Engineer: The target is the acetyltransferase YpeA from Pseudomonadota: MQSPAPRPFRDDDISAIVALWDAAALTRPWNDPQADIALCARNPSSALFVAAEPAGEIVATVMCGFDGHRGWIYYLAVAPRHRGTGLGRRMVAHAEQWLAGLGAPKVELMVRDGNDAARAFYERIGYAVETVFVMSRWLTPRGAREA

The starting binder is a nanobody, numbered sequentially rather than by an antibody scheme: EVQLLESGGGLVQAGDSLRLSCAASGRTSSIYIMGWFRQAPGKEREFVAAIGWIAGTTYYADSVKGRFTISRDNAKNTVYLQMNSLKPEDTAIYYCAAGDIFTAGKYPDPDAYDYWGQGTQVTVSS

The two are predicted to dock like this:
Amino acid sequence: MQSPAPRPFRDDDISAIVALWDAAALTRPWNDPQADIALCARNPSSALFVAAEPAGEIVATVMCGFDGHRGWIYYLAVAPRHRGTGLGRRMVAHAEQWLAGLGAPKVELMVRDGNDAARAFYERIGYAVETVFVMSRWLTPRGAREA
Amino acid sequence: EVQLLESGGGLVQAGDSLRLSCAASGRTSSIYIMGWFRQAPGKEREFVAAIGWIAGTTYYADSVKGRFTISRDNAKNTVYLQMNSLKPEDTAIYYCAAGDIFTAGKYPDPDAYDYWGQGTQVTVSS
């Protein structure tokens, strides 16, 4: 039984990717995950990778991007039955290699306060917590979808 | 509304190549997939090739795999079908199609496409 290798996402993966993100509580009312995928895809300095079982089921994702200063990781998801198998580490390693290929000297990510499992995972694979505030402002109108 | 305009059809001999183009205009930001279908006289419209608009994933009918190549130019909202090693069996009206929803596994189904061009004739003589 071989672990799935990361690959770039395909258009026919999109609905399964969004479903995995929703089941992993990575989607939020103020973010449109399909729009996020589209923005990622049209930017040459960002990528979305998936792992698929031989039968085609999407079991992991990672999104990454290089902003000219730092590499960033978003939307790391692993299907529950594949947790604890090293798949999450492999997805992160693939994103790191891709970002290093673009010349990114450092990779960063954000973990929500209280998500101890995610923090522990990243610490275990060599990430360090940095003490900073993330400040944000929307540049586009923010609204619920018409409903 | 999306309008599709095909071009590039014609009469060629078996073994020749031909390139079809389909330019999309109107509300093109809603397009998630574009594709080509063909219809020979007395037959139902059949899938030829499609390209997903987000990742650029390509899909082909088995009958054209290896001979036809679909590609896109996002800046021009245009899809192309490069047809090599043409056979008399490829003779048909070729229709460009576009859909504003991508459903996995449904790209060969004409019902998955919301907009259609008028078609361009391709005739391959032996």

How does it sit?

Analyst: All structures and binding effects here are computed, not measured. The binder's CDR2 loop, from Ile54 to Thr57, directs backbone hydrogen bonds at the target's Asp11. Ile54 also rests against the target's Phe9, Ile14 and Ala38, while the binder's Tyr59 and CDR3 residues Phe102 and Ala104 meet the target's Asp12.

Engineer: The first step puts valine in place of Thr57, which hydrogen-bonds to the target's Asp11, and valine in place of Phe102, which lies against Asp11 and Asp12. How does it compare with the start?

Analyst: It is predicted to fall far short, with no reliable pose. Valine resembles threonine but lacks its hydroxyl, which may cost a bond to Asp11.

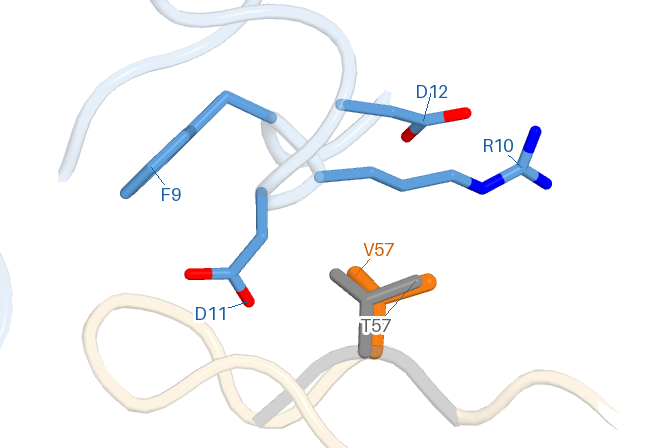
Valine in place of Thr57 (orange, with the old side chain gray), overlaid on the earlier pose near the target's Arg10, Asp11 and Asp12 (blue). These views use one predicted model apiece and draw its polar contacts as dashes; the discussion ignores those that don't recur across predictions.

Engineer: Next come methionine in place of Ile54, by the target's Phe9; asparagine in place of Gly56, bonded to Asp11; and glutamate in place of Tyr59, bonded to Asp12. Would dropping this variant mean missing a better binder?

Analyst: No, predicted binding declines sharply and its position is uncertain. Glutamate may repel the like-charged Asp12.

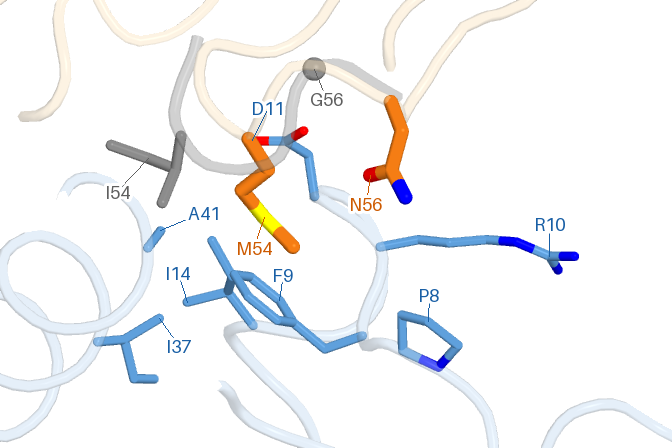
Methionine 54 and asparagine 56, overlaid near the target's Phe9, Asp11 and Ile14.

Engineer: The binder's Ala55 touches the target's Phe9, Arg10 and Asp11, and Gly56 bonds to Asp11. Do isoleucine in place of Ala55 and tyrosine in place of Gly56 weaken binding?

Analyst: Yes, greatly, in the prediction, and no clear pose emerges. Together they may overcrowd the loop around Asp11.

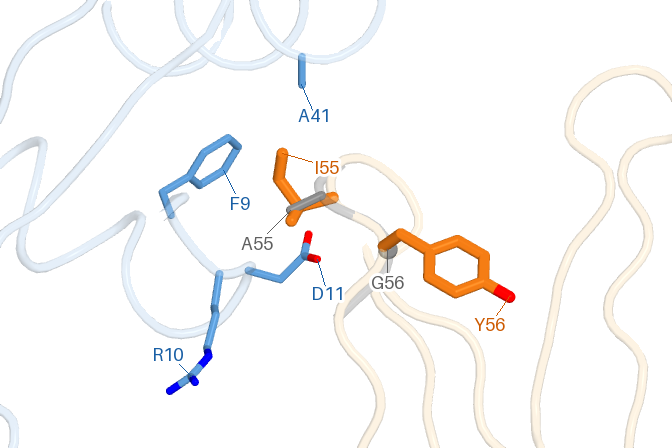
Isoleucine 55 and tyrosine 56, overlaid near the target's Phe9, Arg10 and Asp11.

Engineer: Take asparagine in place of Gly52, which grazes the target's Asp11; phenylalanine in place of Ile54, against Phe9 and Ala38; and methionine in place of Ala104, against Asp12. Should this bind worse?

Analyst: Yes, it is predicted far worse and cannot be placed reliably. All three add bulk, perhaps more than fits.

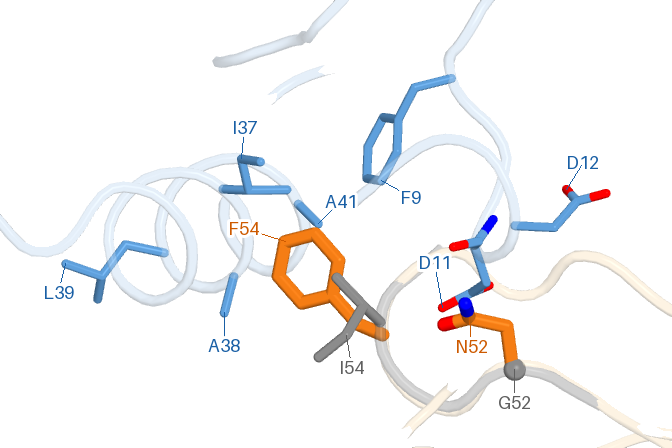
Phenylalanine 54 and asparagine 52, overlaid near the target's Phe9, Asp11 and Ala38.

Engineer: Evaluate phenylalanine in place of Tyr32, which brushes the target's Asp11 and Gln34, with asparagine in place of Ile54, against Phe9, Ile14 and Ala38.

Analyst: Computed affinity decreases, and the pose is uncertain. A polar amide probably suits that hydrophobic patch poorly.

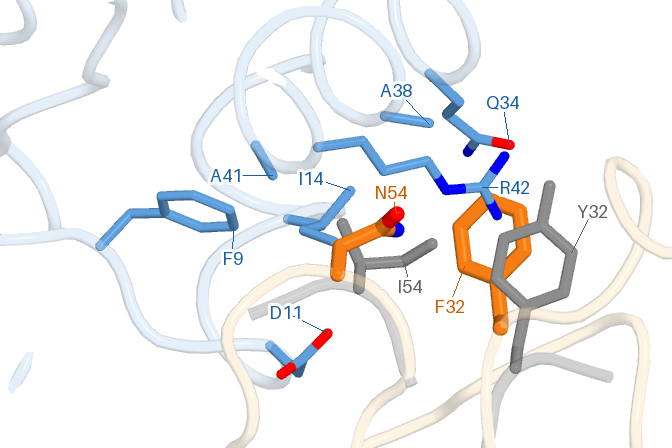
Asparagine 54 and phenylalanine 32 near the target's Phe9, Ile14 and Gln34.

Engineer: How do alanine in place of Gly52, near the target's Asp11; tyrosine in place of Ala55, against Phe9 through Asp11; and arginine in place of Tyr59, bonded to Asp12, compare with the start?

Analyst: They fall far short in the prediction, without a dependable pose. Arginine could pair with Asp12, but a ring at 55 may not fit.

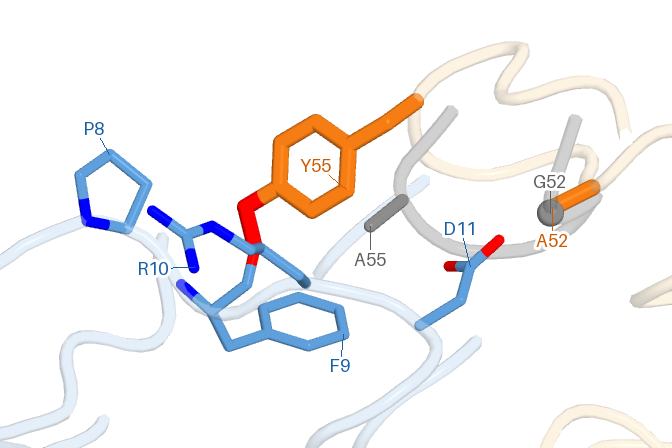
Tyrosine 55 and alanine 52 near the target's Phe9, Arg10 and Asp11.

Engineer: Now aspartate in place of Ile54, on the target's hydrophobic patch; lysine in place of Thr57, bonded to Asp11; and histidine in place of Tyr59, bonded to Asp12. Can I drop this one?

Analyst: Yes, modelled binding declines steeply, leaving no trustworthy pose. Burying a charge at 54 is likely costly, and lysine lacks threonine's short-reaching hydroxyl.

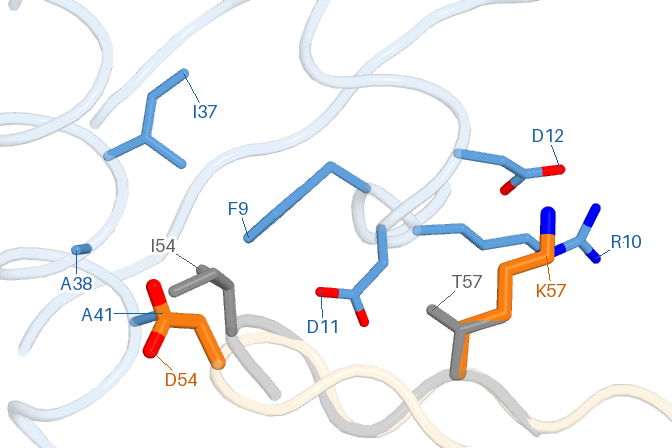
Aspartate 54 and lysine 57, overlaid near the target's Phe9, Asp11 and Ala38.

Engineer: Consider valine in place of Ala55, against the target's Phe9 through Asp11; serine in place of Thr57, bonded to Asp11; and tyrosine in place of Phe102, against Asp11 and Asp12. Is the binder weaker?

Analyst: No, it is predicted stronger, and becomes the best design so far. Val55 and Ser57 keep their predecessors' contacts, while Tyr102 shifts to the target's Ser15. The binder's Trp53 adds a backbone bond to Asp11, and its Ile101 now leans on Ile14 and Ser15. This broader contact may explain the gain.

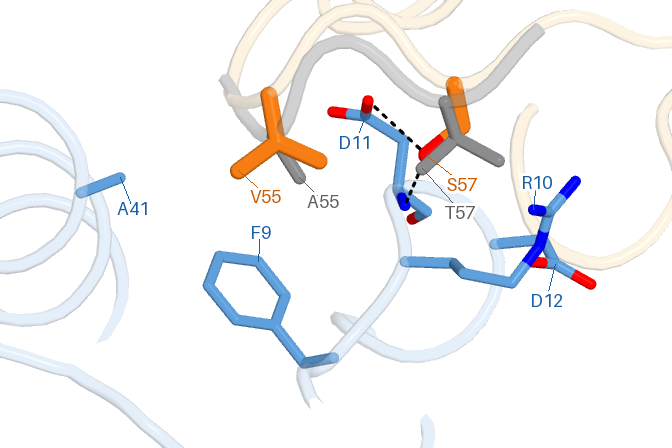
Valine 55 and serine 57 near the target's Phe9, Arg10 and Asp11.

Engineer: Building on that, should valine in place of Tyr59, bonded to the target's Asp12, and valine in place of Ile101, against Ile14, Ser15 and Gln34, bind worse?

Analyst: Yes, far worse by prediction, with the placement unresolved. Valine cannot supply tyrosine's side-chain hydrogen bond, and at 101 it may reach too little of the target's helix.

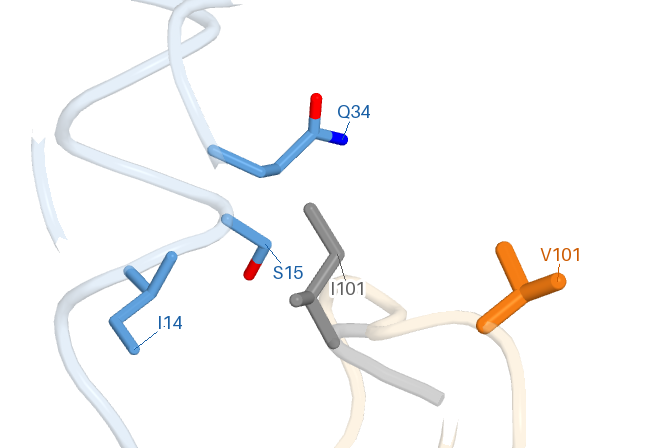
Valine 101, overlaid near the target's Ile14, Ser15 and Gln34.

Engineer: Evaluate alanine in place of Gly52 and proline in place of Ala104. Both old residues skim the target's Asp11, and Ala104 also Asp12.

Analyst: Predicted affinity decreases sharply, with no settled pose. Such faint contacts don't explain it; both replacements restrict the backbone and may distort the loops.

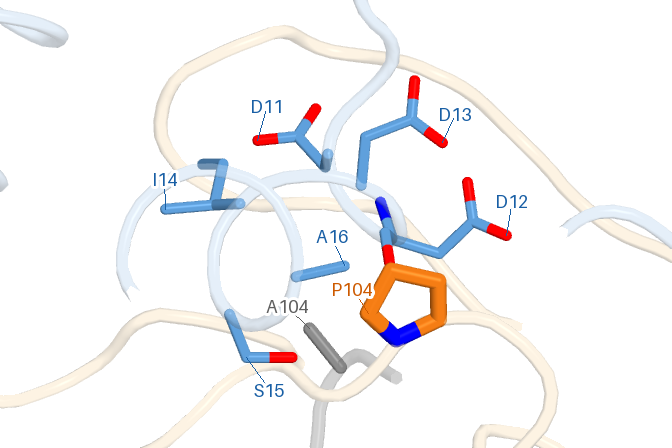
Proline 104, overlaid near the target's Asp11 and Asp12.

Engineer: This step restores threonine in place of Ser57, bonded to the target's Asp11, and phenylalanine in place of Tyr102, against Ser15. How does it compare with the best design so far?

Analyst: It is computed to fall far short, and its pose is doubtful. This is the start plus Val55, so valine alone seems not to deliver the earlier gain. Ser57, Tyr102 or both appear necessary.

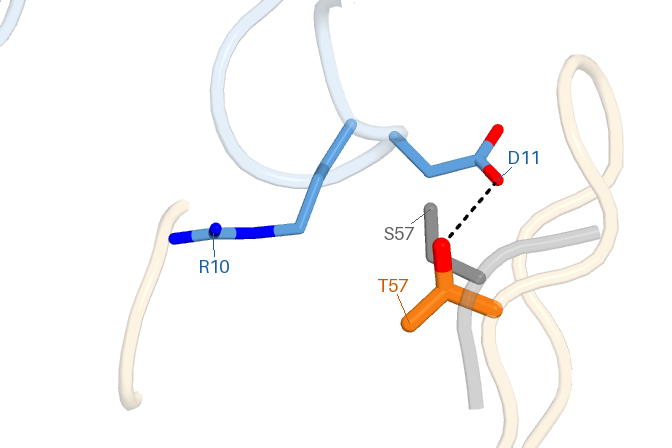
Threonine 57 near the target's Arg10 and Asp11.

Engineer: The binder's Trp53 and Gly56 bond to the target's Asp11 through their backbones. If I drop the variant with phenylalanine in place of Trp53 and glutamate in place of Gly56, do I miss a better binder?

Analyst: Yes, keep it; it is predicted to bind better, and both replacements carry forward. The two backbone bonds persist, which may be why different side chains are tolerated. The contacts don't explain the improvement.

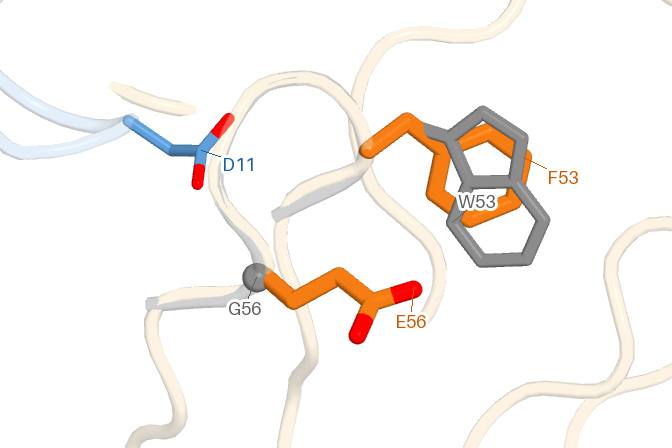
Phenylalanine 53 and glutamate 56 near the target's Asp11.

Engineer: Do aspartate in place of Gly52, near the target's Asp11; leucine in place of Tyr59, bonded to Asp12; and valine in place of Ile101, against Ile14, Ser15 and Gln34, weaken that design?

Analyst: Yes, severely in the model, which finds no convincing pose. Aspartate may repel Asp11, and leucine offers Asp12 no hydroxyl.

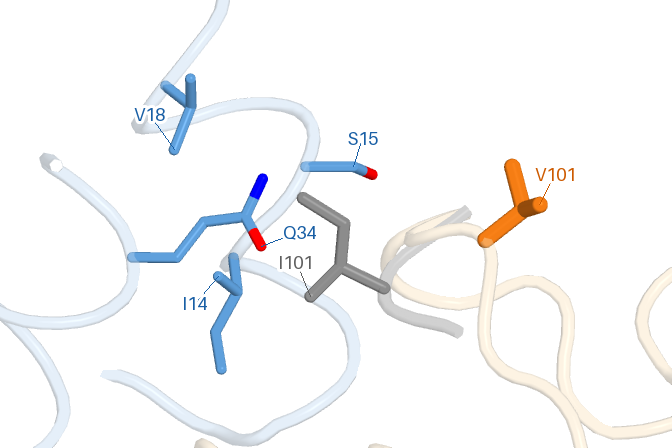
Valine 101, overlaid near the target's Ile14, Ser15 and Gln34.

Engineer: In CDR1, Ser30 makes no lasting contact, and Tyr32 now hydrogen-bonds to the target's Gln34. Should aspartate in place of Ser30 and isoleucine in place of Tyr32 bind worse?

Analyst: No, the pair is predicted to bind better and joins the best design so far. Asp30 makes no lasting contact either, and Ile32 only grazes the target's Asp11, Ile14 and Gln34. The lost hydrogen bond seems dispensable, but the contacts leave the gain unexplained.

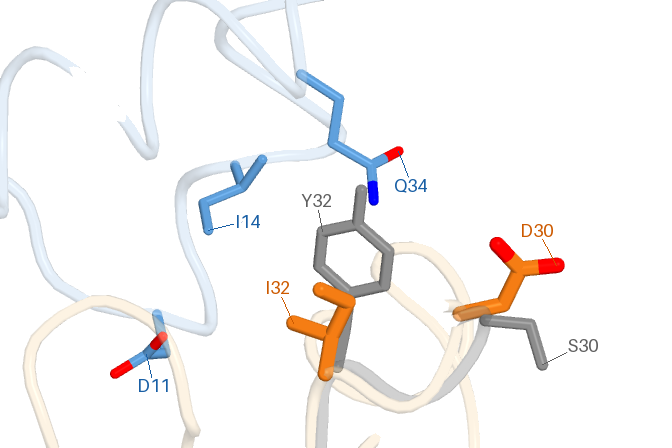
Isoleucine 32 and aspartate 30, with the target's Asp11, Ile14 and Gln34.

Engineer: Evaluate glycine in place of Ile54, against the target's Phe9, Ile14 and Ala38, with leucine in place of Ile101, against Ile14, Ser15 and Gln34.

Analyst: Expected affinity decreases greatly, and no firm pose remains. Glycine probably leaves the hydrophobic patch uncovered, and leucine's different branching may fit less well.

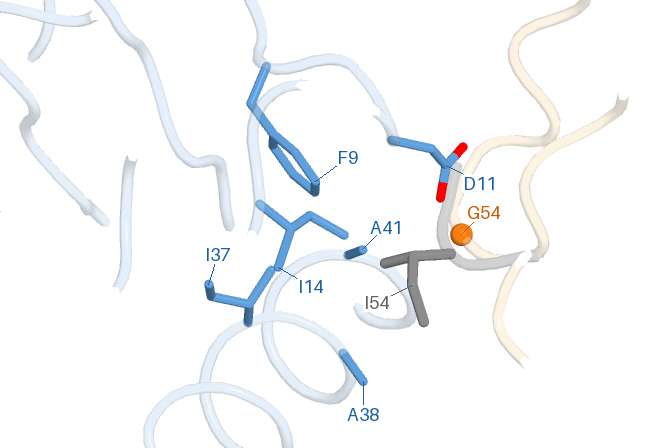
Glycine 54, overlaid near the target's Phe9, Ile14 and Ala38.

Engineer: How do phenylalanine in place of Val55, against the target's Phe9 through Asp11; threonine in place of Ser57, bonded to Asp11; and arginine in place of Tyr107, against Asp12, compare with the best design so far?

Analyst: They are predicted to fall far short, with an unreliable pose. Crowding at 55 or 57 is plausible, and arginine's positive charge doesn't rescue the combination.

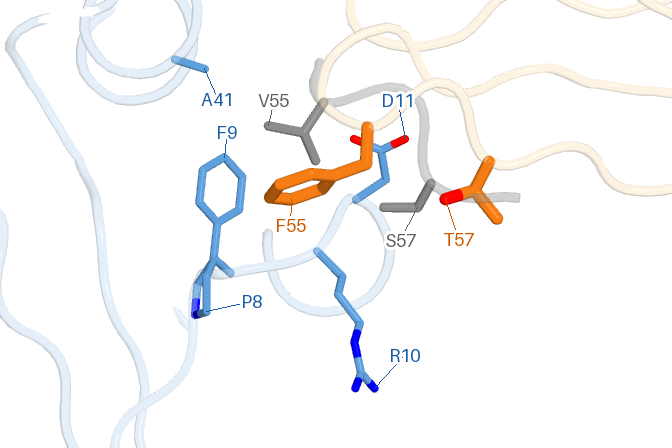
Phenylalanine 55 and threonine 57 near the target's Phe9, Arg10 and Asp11.

Engineer: Take leucine in place of Phe53, backbone-bonded to the target's Asp11; phenylalanine in place of Tyr102, against Ser15; and arginine in place of Tyr107, against Asp12. Would dropping this lose a better binder?

Analyst: No, computed binding declines sharply and the placement is unclear. Losing two rings and a hydroxyl at 102 may loosen the fit, though their effects can't be separated.

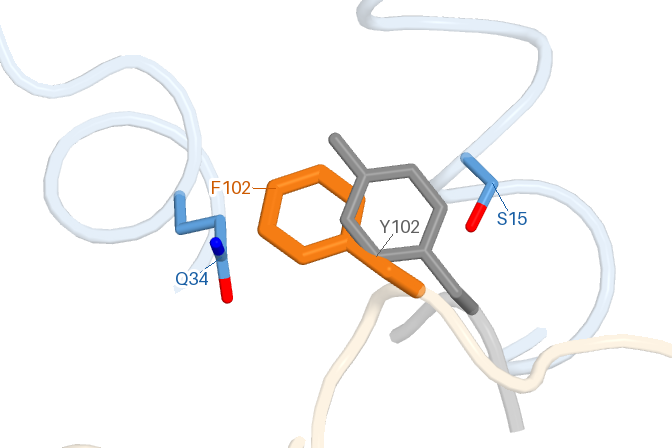
Phenylalanine 102 near the target's Ser15 and Gln34.

Engineer: Which design is best overall?

Analyst: The one with Asp30, Ile32, Phe53, Val55, Glu56, Ser57 and Tyr102. Its modelled interface is confident, and it is predicted to bind far better than the start: EVQLLESGGGLVQAGDSLRLSCAASGRTSDIIIMGWFRQAPGKEREFVAAIGFIVESTYYADSVKGRFTISRDNAKNTVYLQMNSLKPEDTAIYYCAAGDIYTAGKYPDPDAYDYWGQGTQVTVSS

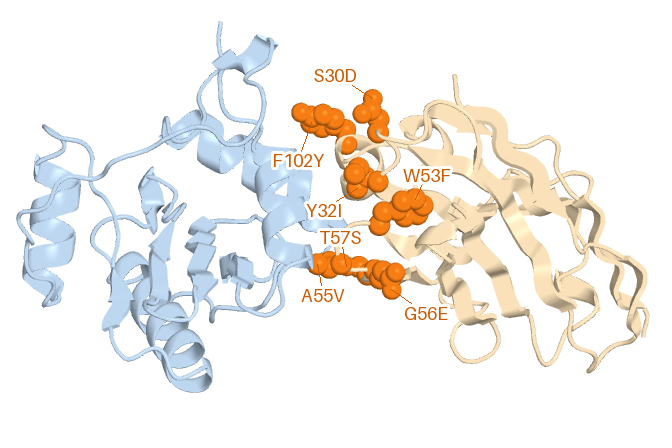
The final complex, with the target pale blue, the binder pale orange and the changed side chains as orange spheres.

Engineer: What does this target want from a binder?

Analyst: The predictions favor a CDR2 whose backbone, from 53 to 57, surrounds the target's Asp11 with hydrogen bonds, helped by serine's small hydroxyl side chain at 57. They favor isoleucine at 54 on the target's Phe9, Ile14 and Ala38, compact valine at 55, and tyrosine at 59 bonding to Asp12. In CDR3, Ile101 and Tyr102 cover the target's helix around Ser15, and Tyr107 rests on Asp12.

Every step replaces several residues, so individual blame is tentative. Still, the predictions discourage polar or resized side chains at 54, anything larger than valine at 55, and replacing the binder's Gly52, Tyr59 or Ile101. Positive charge aimed at the target's aspartates brings no predicted gain in these combinations.